# Antibody substitutions against TsaB

The target is TsaB, the type 1 dimerization subunit of the tRNA (adenosine(37)-N6)-threonylcarbamoyltransferase complex, from Candidatus Saccharibacteria bacterium.

Target sequence: MNILAIRTDKPEAELYAYKDKVELGQLKWQAHLKLSGTIHQKIEEILNKSSISLSELGGIVVFEGPGSFTGLRIGITVANALAYAQAIPVVACAGDDWLNEGIDRLASGNNDKIAKPEYGAPPHITQPRK

Starting antibody Fv, with heavy (HC) and light (LC) chains each numbered sequentially: VH: QVQLVQSGAEVKKPGSSVKVSCKASGYTSTNYSISWVRQAPGQGLEYLGYISPYPGITNYNEKFKGRVTITADKSTSTAYMELSSLRSEDTAVYYCARRDVGASNSPPRMVWGQGTMVTVSS VL: DVVMTQSPLSLPVTLGQPASISCRSSQSFEELKLYIVVNWFQQRPGQSPRRLIYKESNRDSGVPDRFSGSGSGTDFTLKISRVEAEDVGVYYCMQISFFLSTFGQGTKLEIK

Modelled complex:
């Protein structure tokens, strides 16, 4: 399984590419105030650098926090949009071992479907009605 | 095998609202979204929006902003589309469609409901 | 706003002959192509739509191999290698861009 991992909790944004448990590459850049304008190109860059075509991507790991609300919202939005377009699983993880945990969850067939963020919160109601 | 069964045809007056239901049966995976699409008589398909019931995130076509509300009831596996302030041009067949997320090496499934005719006339 | 333009809008074809349907996106988002996917749908007379092709070129389950999809950037094509009577209907391309879906106008395929 080819995996893209996204972390945007700090001004330095991080991307990782994995095949199963093997790291194929990483990319870090100073994205302060420029994250939304730079992240798309950086994702293309790490996929190309790692020799992964978009159609070969099998899952996404995203860091859910804690951290910068704006940075996390952008990274989570990107992860969810890519997962939706490609129809692949996405898992959201936290803590020091977030990346290994996320890879293991994807390997176990887990899918959070959409990381639960403030951006796209339901306008009313799907959960507690019954 | 997943099936989508929609509520029956409705006749509505201009200015009223309609709420169409879409009940899933069979497979109960949470890895899906429900989209709503309409088709006016003799016309093409038009996208309204979707819901991902888990965790309950919606997205709407801007054309229908403020008039469309998409909801889901997870306990009954039913999604709903409500369209308010109806006009004669809202006369259409309304479809729901379920898009499943593929597992590794499995193609994503997609299933359509049978459609619900909504007629808006005085 | 994204507009998907199909060509032709009407496609009369002789049985057993090939057919080709084009779809063009009004917006070229090379920087955002990661979030852009094109699917193809068939709607037979009196039926709900059915997905034929997902992610530009992948046939859905149960779709005959005479259907193929191709394209990238702004230009996408659905091909039928040999048209059969059951292929009569309207064909739609649809672009997913992030969370927005936009259909083309449809191409009515008829047997002449």
């Amino acid at each position: 399984m080819n995996i893209l991992a996204i972390r945007t909790d700090k001004p330095e944004a991080e991307l990782y590419a994995y095949k199963d448990k093997v790291e194929l590459g990483q990319l870090k850049w100073q994205a302060h105030l420029k994250l939304s304008g730079t992240i798309h190109q950086k994702i293309e860059e790490i996929l190309n650098k790692s020799s992964i075509s978009l159609s070969e991507l099998g899952g996404i790991v995203v860091f859910e926090g804690p951290g910068s609300f704006t940075g996390l919202r952008i990274g989570i939005t990107v992860a969810n949009a890519l997962a939706y377009a490609q129809a692949i699983p996405v898992v959201a993880c936290a803590g020091d071992d977030w990346l290994n945990e996320g890879i293991d969850r994807l390997a176990s067939g887990n899918n959070d479907k959409i990381a639960k963020p403030e951006y796209g919160a339901p306008p009313h109601i799907t959960q507690p009605r019954k | 095998q997943v099936q989508l069964v929609q509520s029956g045809a409705e006749v509505k007056k201009p200015g009223s609202s309609v709420k169409v239901s879409c009940k899933a049966s069979g497979y109960t995976s949470t890895n899906y979204s429900i989209s709503w699409v309409r088709q006016a008589p003799g016309q093409g398909l038009e996208y309204l929006g979707y819901i991902s019931p888990y965790p309950g995130i919606t997205n709407y076509n801007e054309k229908f902003k403020g008039r469309v509300t998409i909801t889901a009831d997870k306990s009954t596996s039913t999604a709903y589309m409500e369209l308010s302030s109806l006009r004669s041009e809202d006369t259409a067949v309304y479809y729901c469609a379920r898009r499943d997320v593929g597992a590794s090496n499995s193609p994503p499934r997609m299933v359509w409901g049978q459609g619900t005719m909504v007629t808006v006339s005085s | 706003d994204v507009v998907m333009t199909q060509s032709p809008l009407s496609l009369p074809v002789t049985l057993g002959q090939p057919a080709s349907i084009s779809c063009r996106s009004s917006q070229s988002f090379e920087e955002l192509k990661l979030y852009i996917v094109v699917n193809w749908f068939q709607q037979r007379p009196g039926q709900s739509p059915r997905r034929l092709i997902y992610k530009e070129s992948n046939r859905d389950s149960g779709v005959p191999d005479r259907f193929s999809g191709s394209g990238s950037g702004t230009d996408f094509t659905l091909k039928i290698s040999r048209v059969e009577a059951e292929d009569v209907g309207v064909y739609y391309c649809m672009q997913i861009s992030f969370f927005l879906s936009t259909f083309g106008q449809g191409t009515k395929l008829e047997i002449k």

All structures and binding effects described here are predicted by computation, and none has been measured.

## 1. What does LC L32V + F98I do?

Predicted affinity decreases sharply. In the starting design, LC L32 in CDR-L1 rests against target H40, and LC F98 in CDR-L3 against target A81. The mutant cannot be placed reliably on the target. Both new side chains branch close to the backbone and may fit less well, but their effects cannot be separated.

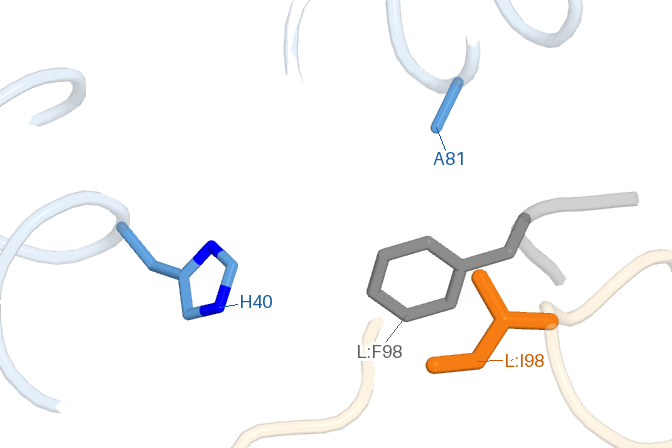
LC F98I is laid onto the earlier pose near target H40 and A81, with the old side chain gray, the new one orange and target residues blue. Throughout, dashed lines are the polar contacts of just the one model drawn; only those that persist from model to model count as bonds in the text.

## 2. How does LC V37Y fare?

This substitution is predicted to be very harmful. LC V37 in CDR-L1 sits against A85 on a target helix, and with tyrosine no dependable binding pose emerges. The space that suits valine is probably too tight for an aromatic ring.

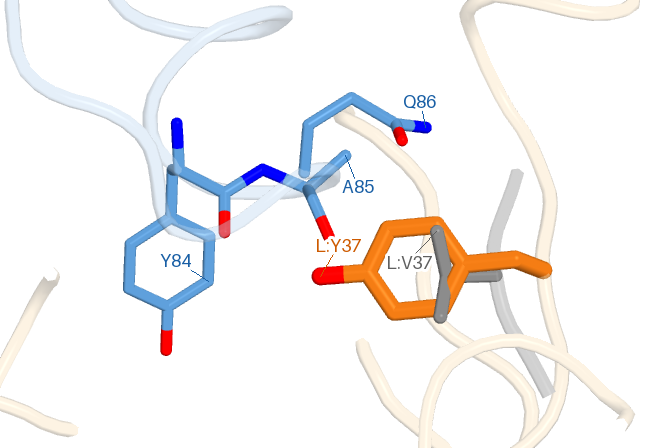
LC V37Y is overlaid on the earlier pose beside target Y84, A85 and Q86.

## 3. What happens with HC S104A?

Predicted affinity hardly moves, and the start remains the best design so far. Serine and alanine at this CDR-H3 position both touch target M1, which suggests that the serine hydroxyl adds little.

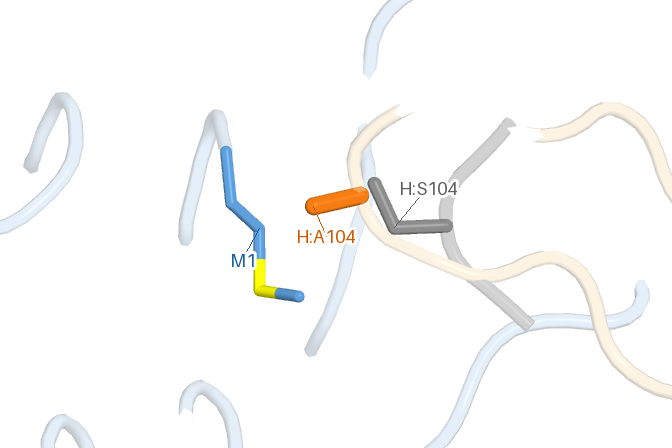
HC S104A is shown with target M1.

## 4. What is the effect of LC E30D + F98I?

There is a large decrease in predicted affinity. LC E30 in CDR-L1 only grazes target E44, while LC F98 lies against target A81; the mutant's contacts are too uncertain to read. LC F98I now appears in two poor mutants, making it the natural suspect, although neither tests it alone.

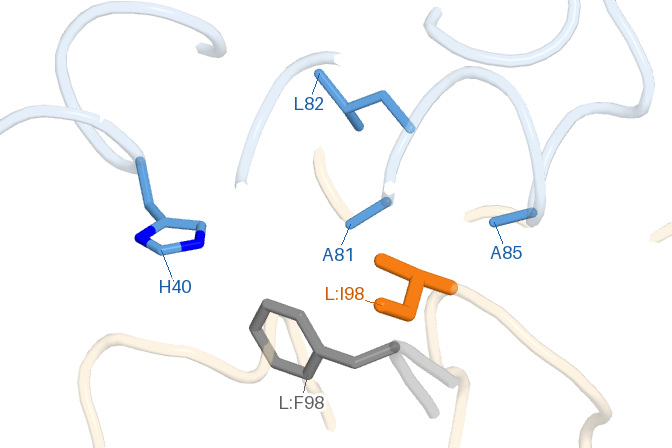
LC F98I is shown with target H40, A81, L82 and A85.

## 5. What does LC K55S do?

Serine here is predicted to be very harmful. LC K55 in CDR-L2 lies along target Q86 and hydrogen-bonds to its backbone. The mutant has no trustworthy pose. Lysine's long, positively charged side chain suits an exposed backbone carbonyl, and serine is probably too short to reach it.

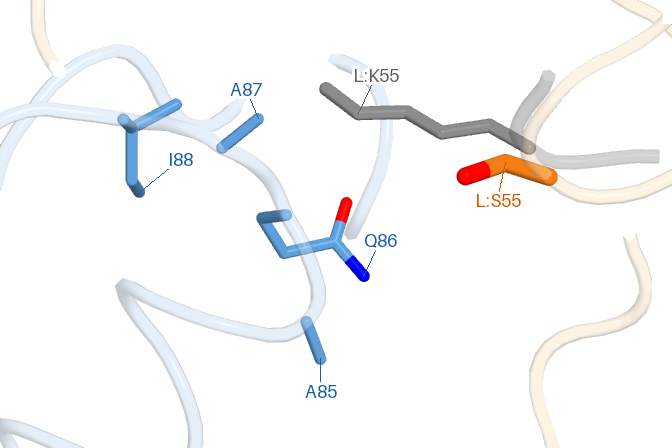
LC K55S is superimposed on the earlier pose near target A85, Q86, A87 and I88.

## 6. How does HC A103T + S104A fare?

Predicted affinity increases, and this mutant becomes the best design so far. Neither alanine nor threonine at HC 103 makes a lasting target contact, and the contact of HC 104 with target M1 becomes faint. The binding pose also shifts.

Since HC S104A alone changes little, the gain appears to need A103T, by itself or in combination. The contacts do not explain it, though threonine might alter the shape of CDR-H3.

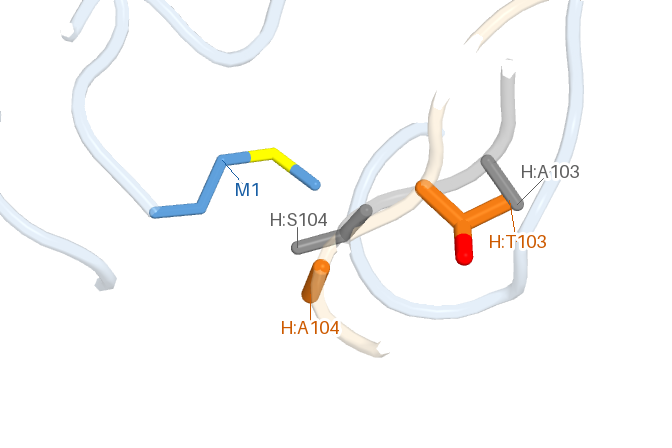
HC A103T + S104A is shown with target M1.

## 7. What happens with LC K55Y?

Predicted affinity decreases steeply from the best design so far. The lysine that hydrogen-bonds to the backbone of target Q86 is again removed, and again no reliable pose results. With both small serine and bulky tyrosine faring badly, the position seems to need lysine's charge, its flexible reach, or both.

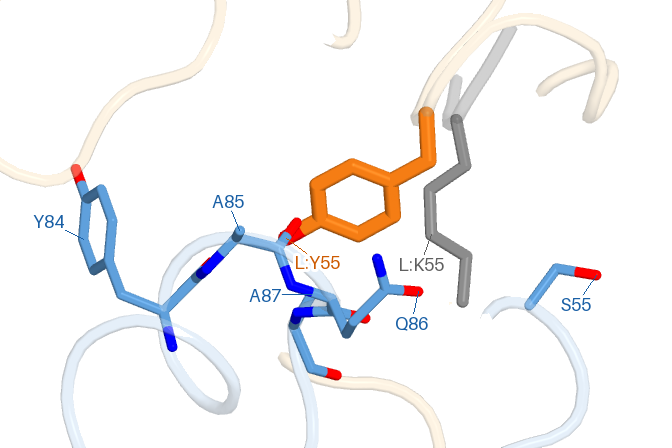
LC K55Y is laid onto the earlier pose near target S55, A85, Q86 and A87.

## 8. What does LC V37Y do alongside HC A103T + S104A?

It is once more predicted to be very harmful. Valine's contact with target A85 gives way to a complex with no clear arrangement. The altered CDR-H3 apparently makes no extra room for a ring, and LC V37 stays.

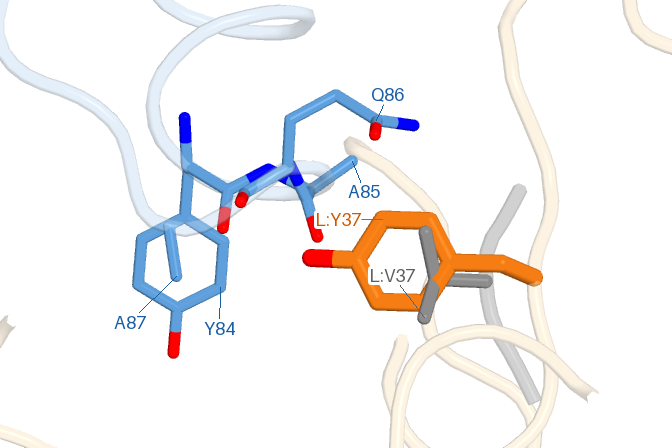
LC V37Y is overlaid on the earlier pose beside target Y84, A85, Q86 and A87.

## 9. What is the effect of LC I36S?

The substitution is predicted to be helpful and is carried forward. Isoleucine at this CDR-L1 position has no persistent target contact, and serine only brushes target A85.

More changes elsewhere. LC L32 gains contact with target I125, and LC F98 with target P123. Target K113 loses its hydrogen bond from HC T30 and its packing with HC Y54, while the salt bridge between LC K33 and target E44 disappears. Serine may act indirectly, letting the light-chain loops settle toward the target's C-terminal loop.

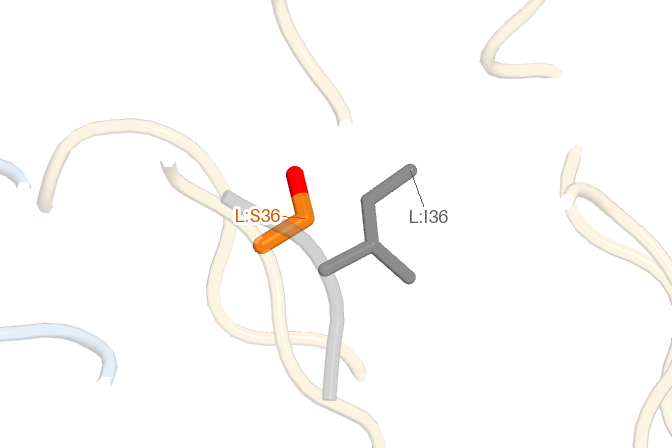
LC I36S is shown with no target residue near enough to draw.

## 10. How does HC S35W fare?

Predicted affinity increases, so tryptophan joins the best design so far. Serine at this CDR-H1 position makes no regular contact, whereas tryptophan hydrogen-bonds to target Y84. Its large indole ring plausibly carries an NH donor across a gap that serine cannot span.

The pose moves too. LC F98 trades target P123 for N80 and Y84, and LC F99 trades target N80 and Y84 for T77. Some of the benefit may come from this repacking.

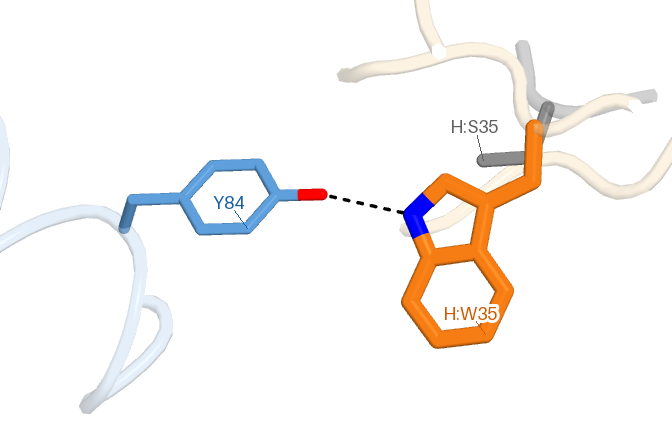
HC S35W is shown with target Y84.

## 11. What happens with HC S52L + LC L32F + LC F98P?

Together they are predicted to be helpful, and all three are kept. In CDR-H2, HC L52 packs against target Y119, where serine had no stable contact. LC L32 has no lasting contact by this stage, and phenylalanine only skims target I125. LC P98 retains phenylalanine's contacts with target A81 and Y84 but gives up N80.

As the pose shifts, HC P55 meets target P117, HC A104 meets target A107, and HC N105 hydrogen-bonds to the backbone of target S108. Packing is lost between HC P108 and target A87, LC I96 and target Y84, and LC F99 and target T77. A nonpolar leucine against a tyrosine ring is a plausible source of the gain, but no substitution can be credited individually.

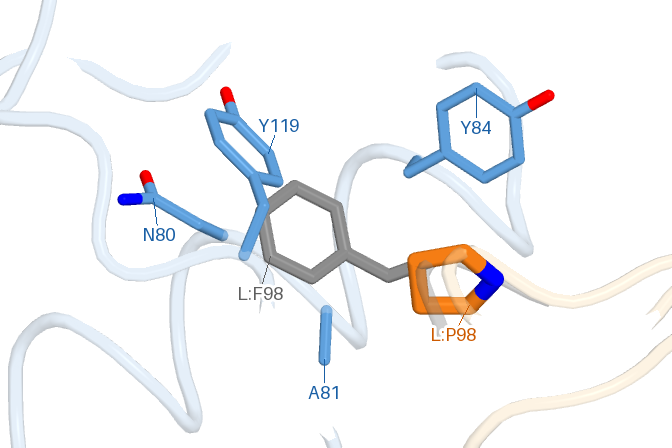
LC F98P is shown with target N80, A81, Y84 and Y119.

## 12. What does LC P98L do?

It is predicted to be harmless but brings no gain, so proline stays. Leucine keeps the contacts with target A81 and Y84 and adds N80, while HC P108 returns to target A87. Meanwhile, HC L52 and I57 lose target Y119, and HC A104 loses target A107. These changes may roughly cancel.

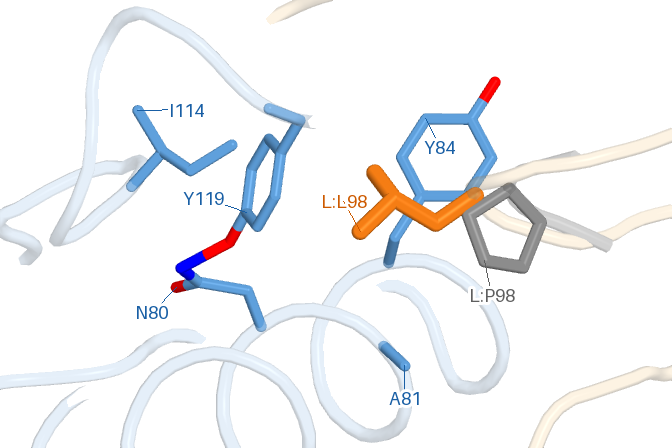
LC P98L is shown with target N80, A81, Y84, I114 and Y119.

## 13. What is the effect of HC N31F + HC L52V + LC F99Y?

Predicted affinity decreases greatly, and none of these is kept. Beforehand, HC N31 in CDR-H1 lightly touches target P89, N111 and I114, HC L52 meets target Y119, and LC F99 lies against target A121, P122 and I125. The mutant has no credible pose. Phenylalanine could crowd HC 31, valine could fall short of target Y119, or tyrosine's hydroxyl could suit its nonpolar surroundings poorly; this mutant cannot distinguish them.

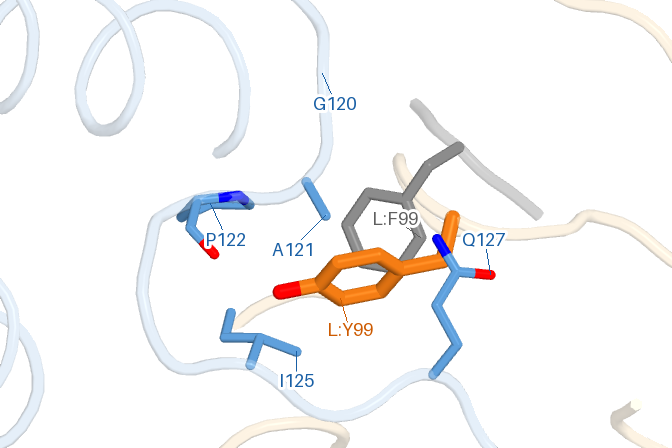
LC F99Y is superimposed on the earlier pose near target A121, P122 and I125.

## 14. How does LC F99V fare?

Predicted affinity is essentially unchanged, and phenylalanine stays. Valine still touches target A121 but no longer reaches P122 or I125. Elsewhere, HC N31 gains a hydrogen bond to the backbone of target N111, and HC P55 loses target P117. The ring at LC 99 therefore seems dispensable in this design.

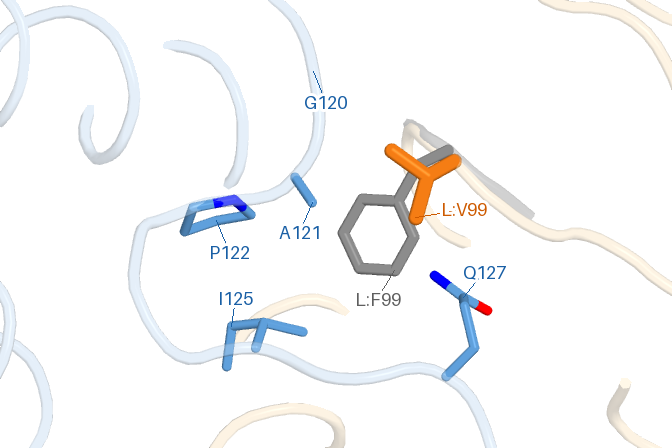
LC F99V is shown with target A121, P122 and I125.

## What does this target want from a binder?

The best design overall is mutant 11, carrying HC S35W + S52L + A103T + S104A and LC L32F + I36S + F98P. Its predicted affinity is far above that of the start, and its interface is modelled with confidence.

Final sequence: VH: QVQLVQSGAEVKKPGSSVKVSCKASGYTSTNYSIWWVRQAPGQGLEYLGYILPYPGITNYNEKFKGRVTITADKSTSTAYMELSSLRSEDTAVYYCARRDVGTANSPPRMVWGQGTMVTVSS VL: DVVMTQSPLSLPVTLGQPASISCRSSQSFEEFKLYSVVNWFQQRPGQSPRRLIYKESNRDSGVPDRFSGSGSGTDFTLKISRVEAEDVGVYYCMQISPFLSTFGQGTKLEIK

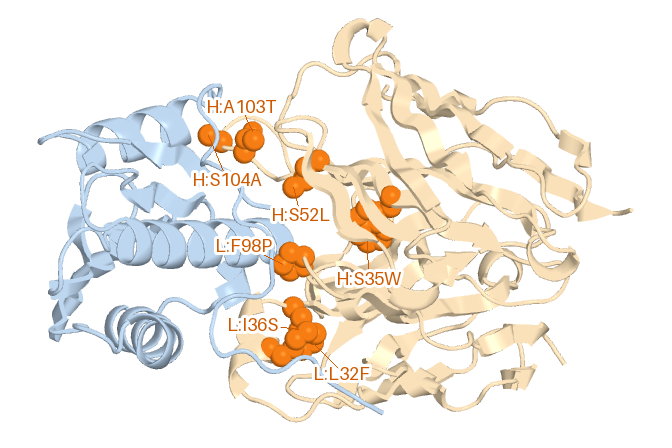
The final complex shows the target in pale blue and the binder in pale orange, with side chains that differ from the start as orange spheres.

The predictions favor a close fit around the target helix bearing A81, Y84, A85 and Q86. That means compact valine at LC 37, lysine at LC 55 to reach the backbone of target S55 and Q86, and tryptophan at HC 35 to hydrogen-bond with target Y84. Proline and leucine serve about equally at LC 98, as do phenylalanine and valine at LC 99. Away from firm contacts, serine is favored at LC 36, and threonine at HC 103 beside A104. HC L52 on target Y119 is supported only as part of a combination.

Other positions carry much of the modelled interface but are never varied. HC R99, G102 and N105 hydrogen-bond to the target backbone, HC Y50 meets target Y84, and HC V101 covers target A87 to P89. LC L34 and Y35 pack around target H40 and L82, and LC F29 lies along target I125 to P128.

The predictions argue against tyrosine at LC 37 and against serine or tyrosine at LC 55. They also disfavor both pairs containing LC F98I and the combination HC N31F + HC L52V + LC F99Y, though the responsible substitutions remain uncertain.